# Mutating a minibinder against a nuclease domain

The target was the Phage-Barnase-EndoU-ColicinE5/D-RelE like nuclease 3 domain-containing protein from the Patescibacteria group.

Target sequence, possibly a single domain: MLQLTDEQFDKLKSNSEELYKSIGEIYCPYFKEKIVFNAKGLEHLKFKSKNHARSRDDQYIRLKLLHLAPKILELSKTIQGFSERKIFELNRSNHRNEKILVDVNYYEFVAVLEEVRVRIIIKKVGTAPKYFWSIIPHWKVDKITGKRKMNYGNPEDD

Starting binder, the first template: MLTAKELLDYMEKEGYKSVDVITEDGHELTLYYNAEKGDAALYYNKDGKAIKLFDSEIDAELEDVDLDDLSDEEAKEYIVEELEEYGDFEVQ

Co-folded model of the target and the binder:
């Protein structure tokens, strides 16, 4: 468990949010298109879900690694995982509101940069642009605690 | 009709691990819920097929949520939040 002062954490958080806002969009060679660093991705670094904030330690780990995401994505020519599912999305097209079934895709990049092995998750919902969703250490968290493993399918398994 | 929380409470009280439900929009769903493990999965039944809409263990991993760090109550609340996207439910 990391023991940061309130001042140290606030400085990291402020600097990381400034960095995030400065990224905007990153061209990814694998996709041959841009990936958006939007408000959803920034919120997800801080919250597990709508009503559940991440602990300061969990936020710290992700915010500390954030600067690696654009660097890795702009050099990425392969992905290491892919998952697809469906959700209902409210469609406000035309004269009616209706729920339609849309695809949700998750793309996993695993890379080593600056001596850190990290996982980056890119999310796409329906026809909307791909956007940054998450960055976490791949092996250091697992090696230290042994708690949690992220495992996504291989793109070729589709 | 039951809210997402009332539906999970009903399943716990009755000892059901799965129920068939209909939403206000008329979508026929099957909900699997294991209170002891704190996981759930939701399927949309259409044209003889079961389309997975939600699986708490898989989705938590994809959504970067560590379910092992959640208490039983927190895990249930996560599932409730996901189910609330579908409105209220009528048990079949």
């Amino acid at each position: 468990m990391l023991q940061l002062t309130d001042e140290q954490f606030d400085k990291l958080k402020s600097n990381s949010e400034e960095l995030y806002k400065s990224i905007g969009e990153i061209y990814c060679p694998y996709f041959k298109e841009k990936i958006v660093f939007n408000a959803k991705g920034l919120e997800h670094l801080k919250f597990k879900s709508k009503n559940h904030a991440r602990s300061r330690d969990d936020q710290y780990i992700r915010l500390k690694l954030l600067h690696l995401a654009p660097k890795i994505l702009e050099l990425s020519k392969t992905i290491q995982g892919f998952s697809e599912r469906k959700i209902f999305e409210l469609n406000r097209s035309n004269h009616r509101n209706e729920k339609i079934l849309v695809d949700v895709n998750y793309y996993e990049f695993v890379a080593v940069l600056e001596e850190v092995r990290v996982r980056i998750i890119i999310k796409k919902v329906g026809t909307a642009p791909k956007y940054f969703w998450s960055i976490i250490p791949h092996w250091k968290v697992d090696k230290i605690t042994g708690k949690r493993k992220m495992n996504y399918g291989n793109p070729e398994d589709d | 009709m039951l809210t997402a929380k009332e539906l999970l409470d009903y399943m716990e009280k009755e000892g059901y691990k799965s129920v068939d439900v209909i939403t206000e929009d008329g979508h026929e769903l099957t909900l699997y819920y294991n209170a002891e493990k704190g996981d759930a999965a939701l399927y949309y039944n259409k044209d003889g097929k079961a389309i997975k809409l939600f699986d708490s263990e898989i989705d938590a991993e994809l959504e970067d949520v560590d379910l092992d760090d959640l208490s039983d109550e927190e895990a249930k609340e996560y599932i409730v939040e996901e189910l609330e996207e579908y409105g209220d439910f009528e048990v079949q």

All structures and binding effects below were predicted by computation, and none was measured experimentally.

## 1. L62->V + E63->F + E77->H

In the binder's second helix, L62 lay against target S83 and Y106, while E63 engaged target H44, Y106, K123 and W133. E77, in the third helix, hydrogen-bonded to target H52. The mutations appeared to leave predicted affinity lower, and the template was kept. No reliable pose emerged to explain the loss.

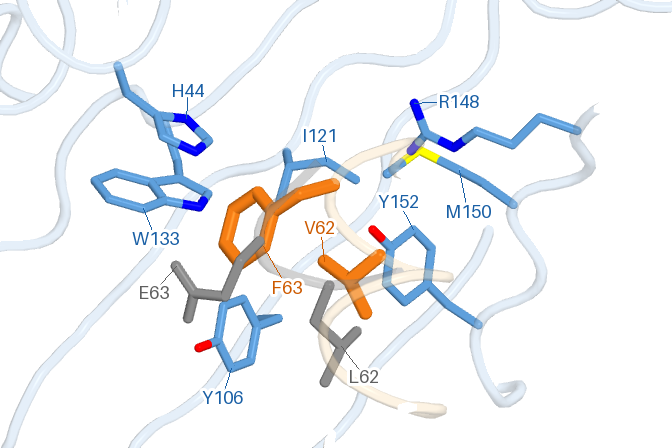
E63->F and L62->V overlaid on the template's pose near target H44, Y106 and W133, with old side chains gray, new ones orange and target residues blue. Here and below, any dashes link polar atoms that lie close in one sampled model; the description keeps to bonds found in a majority of the models.

## 2. E61->D

Binder E61, in the second helix, rested on target M150 and N151 and hydrogen-bonded to the latter's backbone. Versus the template, this variant was predicted to bind better, and it was carried forward. The pose shifted, and D61 formed a salt bridge with target R119, while E63 lost a hydrogen bond to target W133. The shorter acid probably placed its charge better for the arginine.

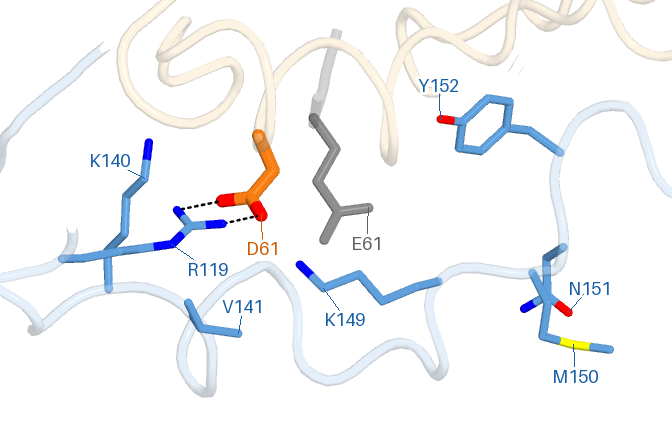
E61->D with target R119, M150 and N151.

## 3. K52->E + L70->M

Binder K52, on the fourth strand, only grazed target R85 and K86, as loop residue L70 did target K48. Together the mutations greatly improved modelled binding, and both entered the template. E52 packed against target R85 and formed a salt bridge, while M70 stayed marginal. Reversing a positive charge beside basic residues was the likelier cause, though neither mutation was tested alone.

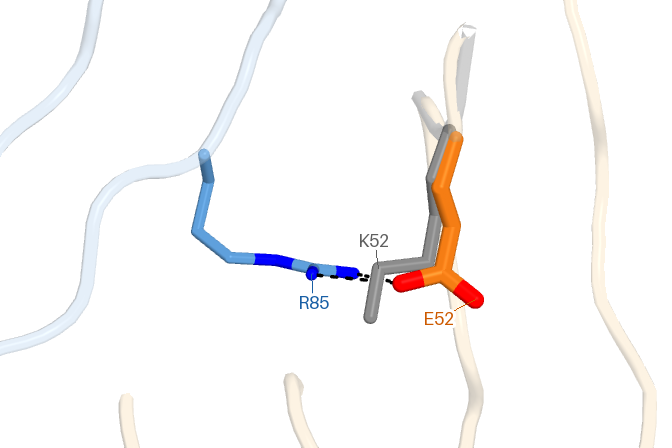
K52->E beside target R85.

## 4. I51->D

On the binder's fourth strand, I51 leaned against target K86 and L101. Predicted affinity fell sharply relative to the template, so isoleucine stayed. D51 touched the same neighbors, but binder L62 lost its contacts with target S83, R85 and W133. A carboxylate was probably costly to strip of water beside a leucine and the hydrocarbon stem of a lysine.

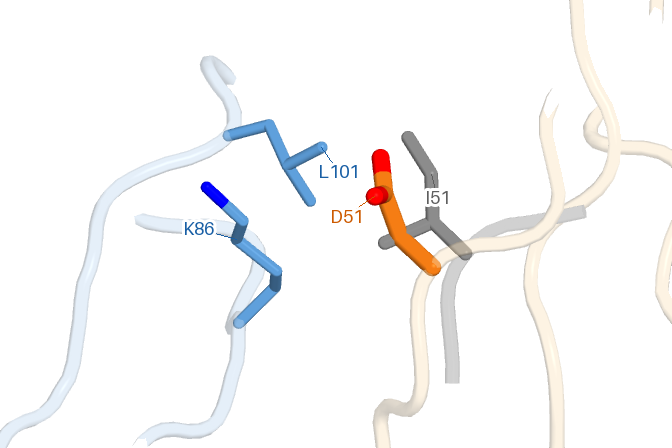
I51->D beside target K86 and L101.

## 5. L53->D + L62->K + E63->M

Binder L53, on the fourth strand, contacted target K86 and F88, while L62 and E63 met the target surface around Y106 and W133. Judged against the template, the variant's computed hold was far looser, and it was dropped. Its pose was uncertain, but replacing two packed leucines with charged residues plausibly spoiled hydrophobic contact.

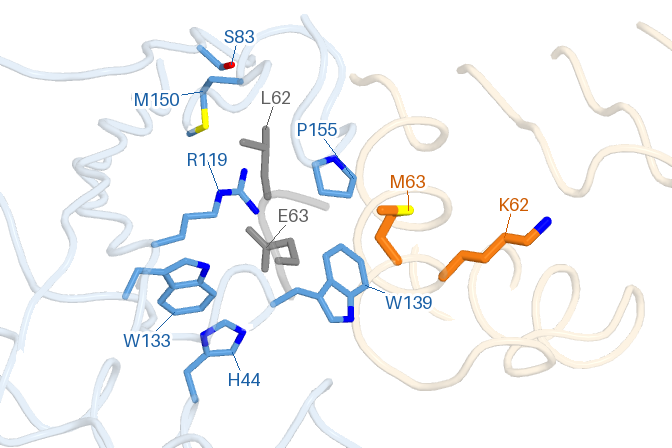
E63->M and L62->K overlaid on the template's pose near target H44, S83 and W133.

## 6. L62->F + D64->Q + E85->W

Binder L62 touched target S83, R85 and Y106, and loop residue D64 paired with target R54 and R62. E85, in the third helix, engaged target K50 and K99. The mutations seemed to leave predicted affinity much lower, and none was kept.

F62 reached target I121, Q64 lay against target H44, S134 and I136, and W85 met target F88 and E89. This packing apparently could not repay the lost salt bridges, though the individual effects remained unresolved.

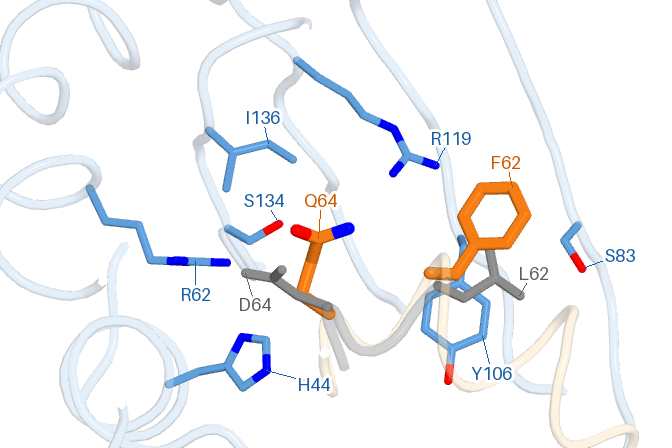
D64->Q and L62->F among target H44, R62, S83 and Y106.

## 7. E52->D + D55->Q + E81->W

Binder E52 paired with target R85, which its strand neighbor D55 only brushed. E81, in the third helix, hydrogen-bonded to target loop residues S49, N51 and H52. The variant was predicted to bind worse than the template and was set aside.

D52 kept the salt bridge without the packing, and W81 bonded only to target H52. An indole probably could not replace a carboxylate that accepted hydrogen bonds across the loop, although the shorter D52 may also have contributed.

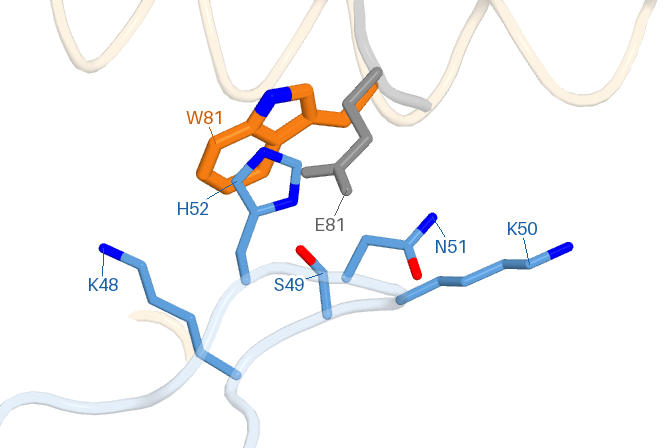
E81->W beside the target loop from K48 to H52.

## 8. E52->D + I58->W + E81->S

Binder E52 engaged target R85, I58 in the second helix rested on target Y152, and E81 held the target's S49 to H52 loop. Against the template, the modelled grip was far weaker, so nothing was carried forward. No dependable pose was found. The shorter side chains may have fallen short of their partners, or tryptophan may have crowded the interface.

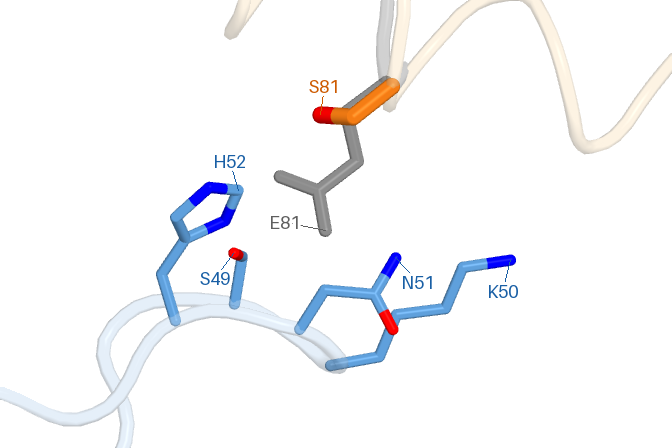
E81->S overlaid on the template's pose beside target S49, K50, N51 and H52.

## 9. H27->Q + D64->Y + E81->H

Binder H27, on the second strand, touched target F88. D64 bridged target R54 and R62, and E81 bonded to the target loop around N51. Computed affinity dropped steeply, and the template stood. The variant could not be placed with confidence, but removing two well-connected acids from a basic surface was a plausible cause.

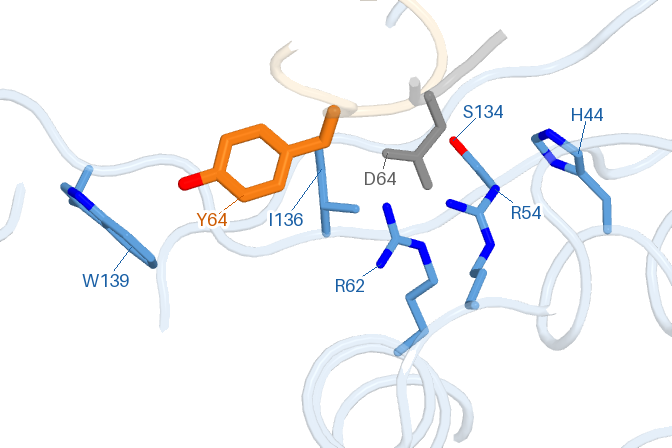
D64->Y near target H44, R54, R62 and S134.

## 10. D55->Y

Binder D55 made only glancing contact with target R85. The variant's predicted hold was neither clearly firmer nor looser than that of the template, which was retained. Y55 merely skimmed target R85 and N154, suggesting a position too peripheral to matter much.

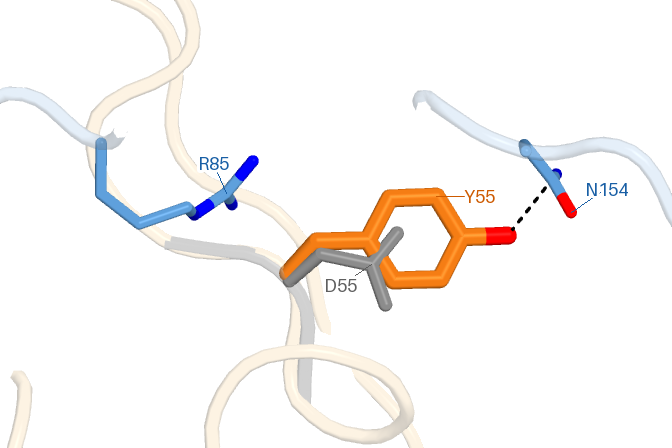
D55->Y near target R85 and N154.

## 11. D55->I + D68->E + Y78->W

Binder D55 grazed target R85, while D68 in the loop and Y78 in the third helix had no lasting target contact. The mutations appeared to leave predicted affinity higher, and this variant became the template.

I55 stayed peripheral, E68 found no steady partner, and W78 only brushed target S49 and H52. Elsewhere, binder M70 settled against target K48 and binder D25 regained a salt bridge to target K99. The mutated residues' own contacts did not explain the gain, which may have been indirect.

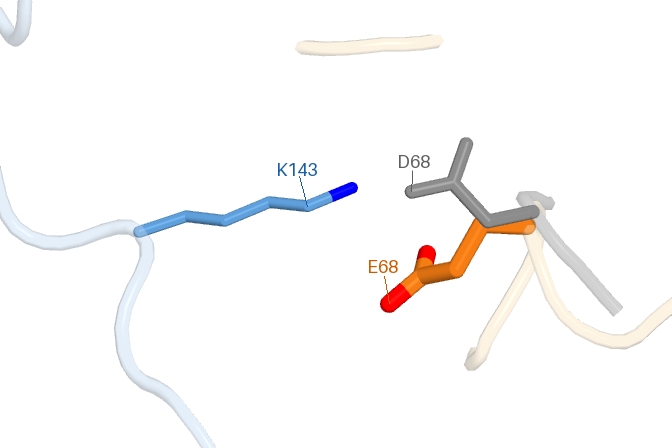
D68->E with target K143.

## 12. E63->Q

Binder E63 formed a salt bridge with target K123, hydrogen-bonded to target Y106 and lay against that ring and W133. Versus the template, the variant was expected to bind about equally well, and glutamate stayed. Q63 kept only a backbone hydrogen bond to target H44. Despite its contacts, the charge seemed dispensable, perhaps because its interactions only just repaid the cost of shedding water.

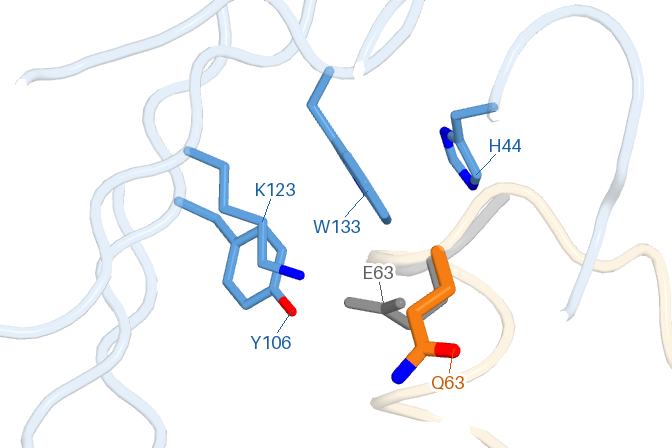
E63->Q among target H44, Y106, K123 and W133.

## 13. E68->P + E81->H + Y86->L

Binder E68 had no steady partner, E81 engaged side chains and backbone along target S49 to H52, and Y86 in the third helix met target F88. This combination greatly worsened modelled binding and was discarded. No trustworthy pose remained. Losing E81 was a recurring suspect, but proline could also have distorted the binder's loop, and leucine removed an aromatic ring.

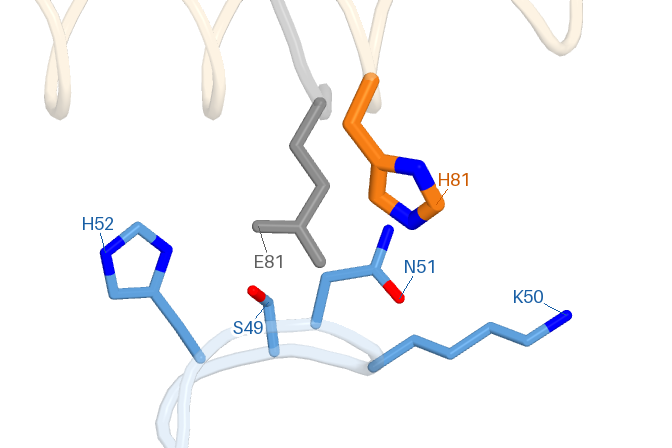
E81->H beside target S49, K50, N51 and H52.

## 14. E85->G

In this template, binder E85 hydrogen-bonded to target K99 through its own backbone. Predicted affinity was roughly maintained, and the template was unchanged. G85 made the same bond, which probably explained why the side chain could be spared.

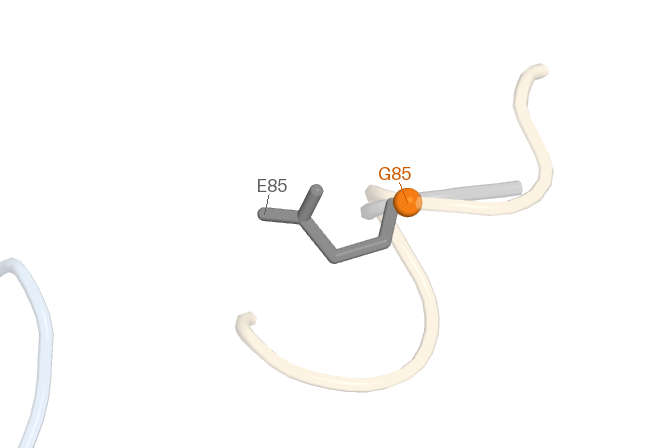
E85->G, with no target residue near enough to be drawn.

## 15. D61->A

Binder D61 formed salt bridges with target R119 and R148. Judged against the template, the variant's computed hold was looser, so aspartate remained. A61 lost both bridges and scarcely reached target I121. As a lone mutation, it supported the inference that the short acid's pairing with these arginines mattered.

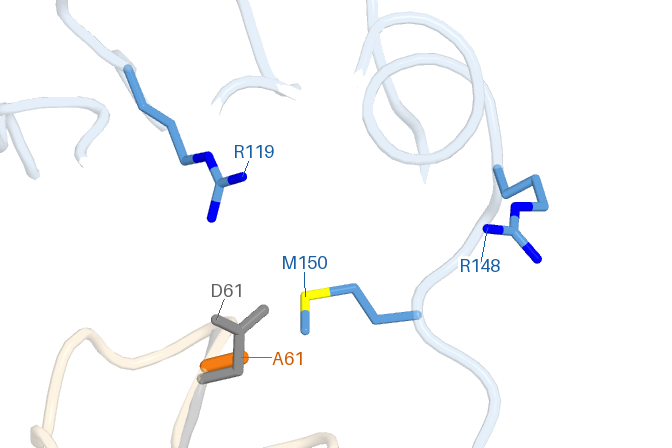
D61->A near target R119, R148 and M150.

## 16. E52->K + D61->Y

Binder E52 paired with target R85, and D61 with target R119 and R148. The mutations seemed to leave predicted affinity lower, and neither was kept. K52 only grazed target E84 and K86, while Y61 packed against and hydrogen-bonded to target E108 and R119. Those contacts apparently did not make up for the salt bridges lost at both positions.

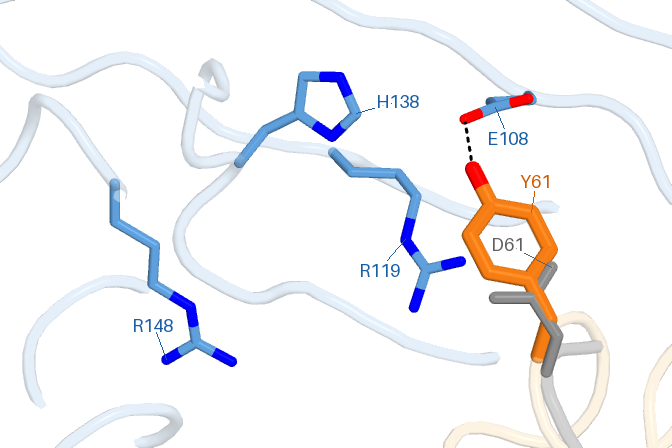
D61->Y among target E108, R119, H138 and R148.

## The resulting binder and what the predictions favored

Variant 11 was the best overall and was predicted to bind far better than the start. It carried K52->E + D55->I + E61->D + D68->E + L70->M + Y78->W.

Final sequence: MLTAKELLDYMEKEGYKSVDVITEDGHELTLYYNAEKGDAALYYNKDGKAIELFISEIDADLEDVDLEDMSDEEAKEWIVEELEEYGDFEVQ

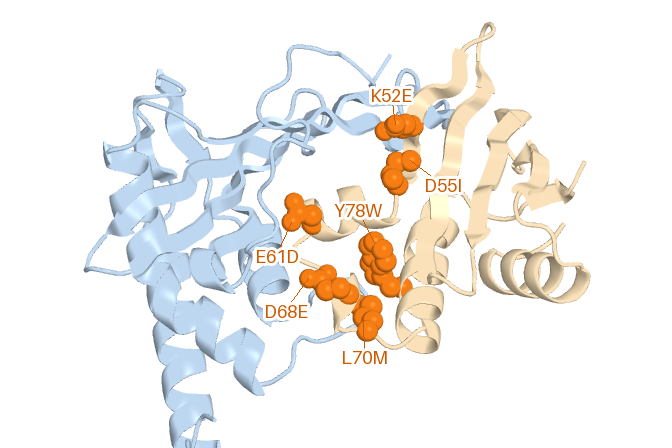
The final complex, with the target pale blue, the binder pale orange and side chains that differ from the start as orange spheres.

The predictions favored well-placed acids against this largely basic surface. The clearest case was binder D61, facing target R119 and R148, where aspartate outperformed glutamate and alanine. Combined mutations suggested similar roles for E52 at target R85, D64 at target R54 and R62, and E81 along the target's S49 to H52 loop.

They also favored keeping nonpolar packing, most clearly binder I51 against target K86 and L101. L53 and Y86 at target F88, and L62 at target Y106, probably served likewise, though none was mutated alone. The binder tolerated tyrosine at position 55, glutamine at 63 and glycine at 85. The changes to avoid, by these predictions, were putting charges into the hydrophobic contacts, even beside a target lysine, and trading the anchoring acids for neutral or bulky side chains.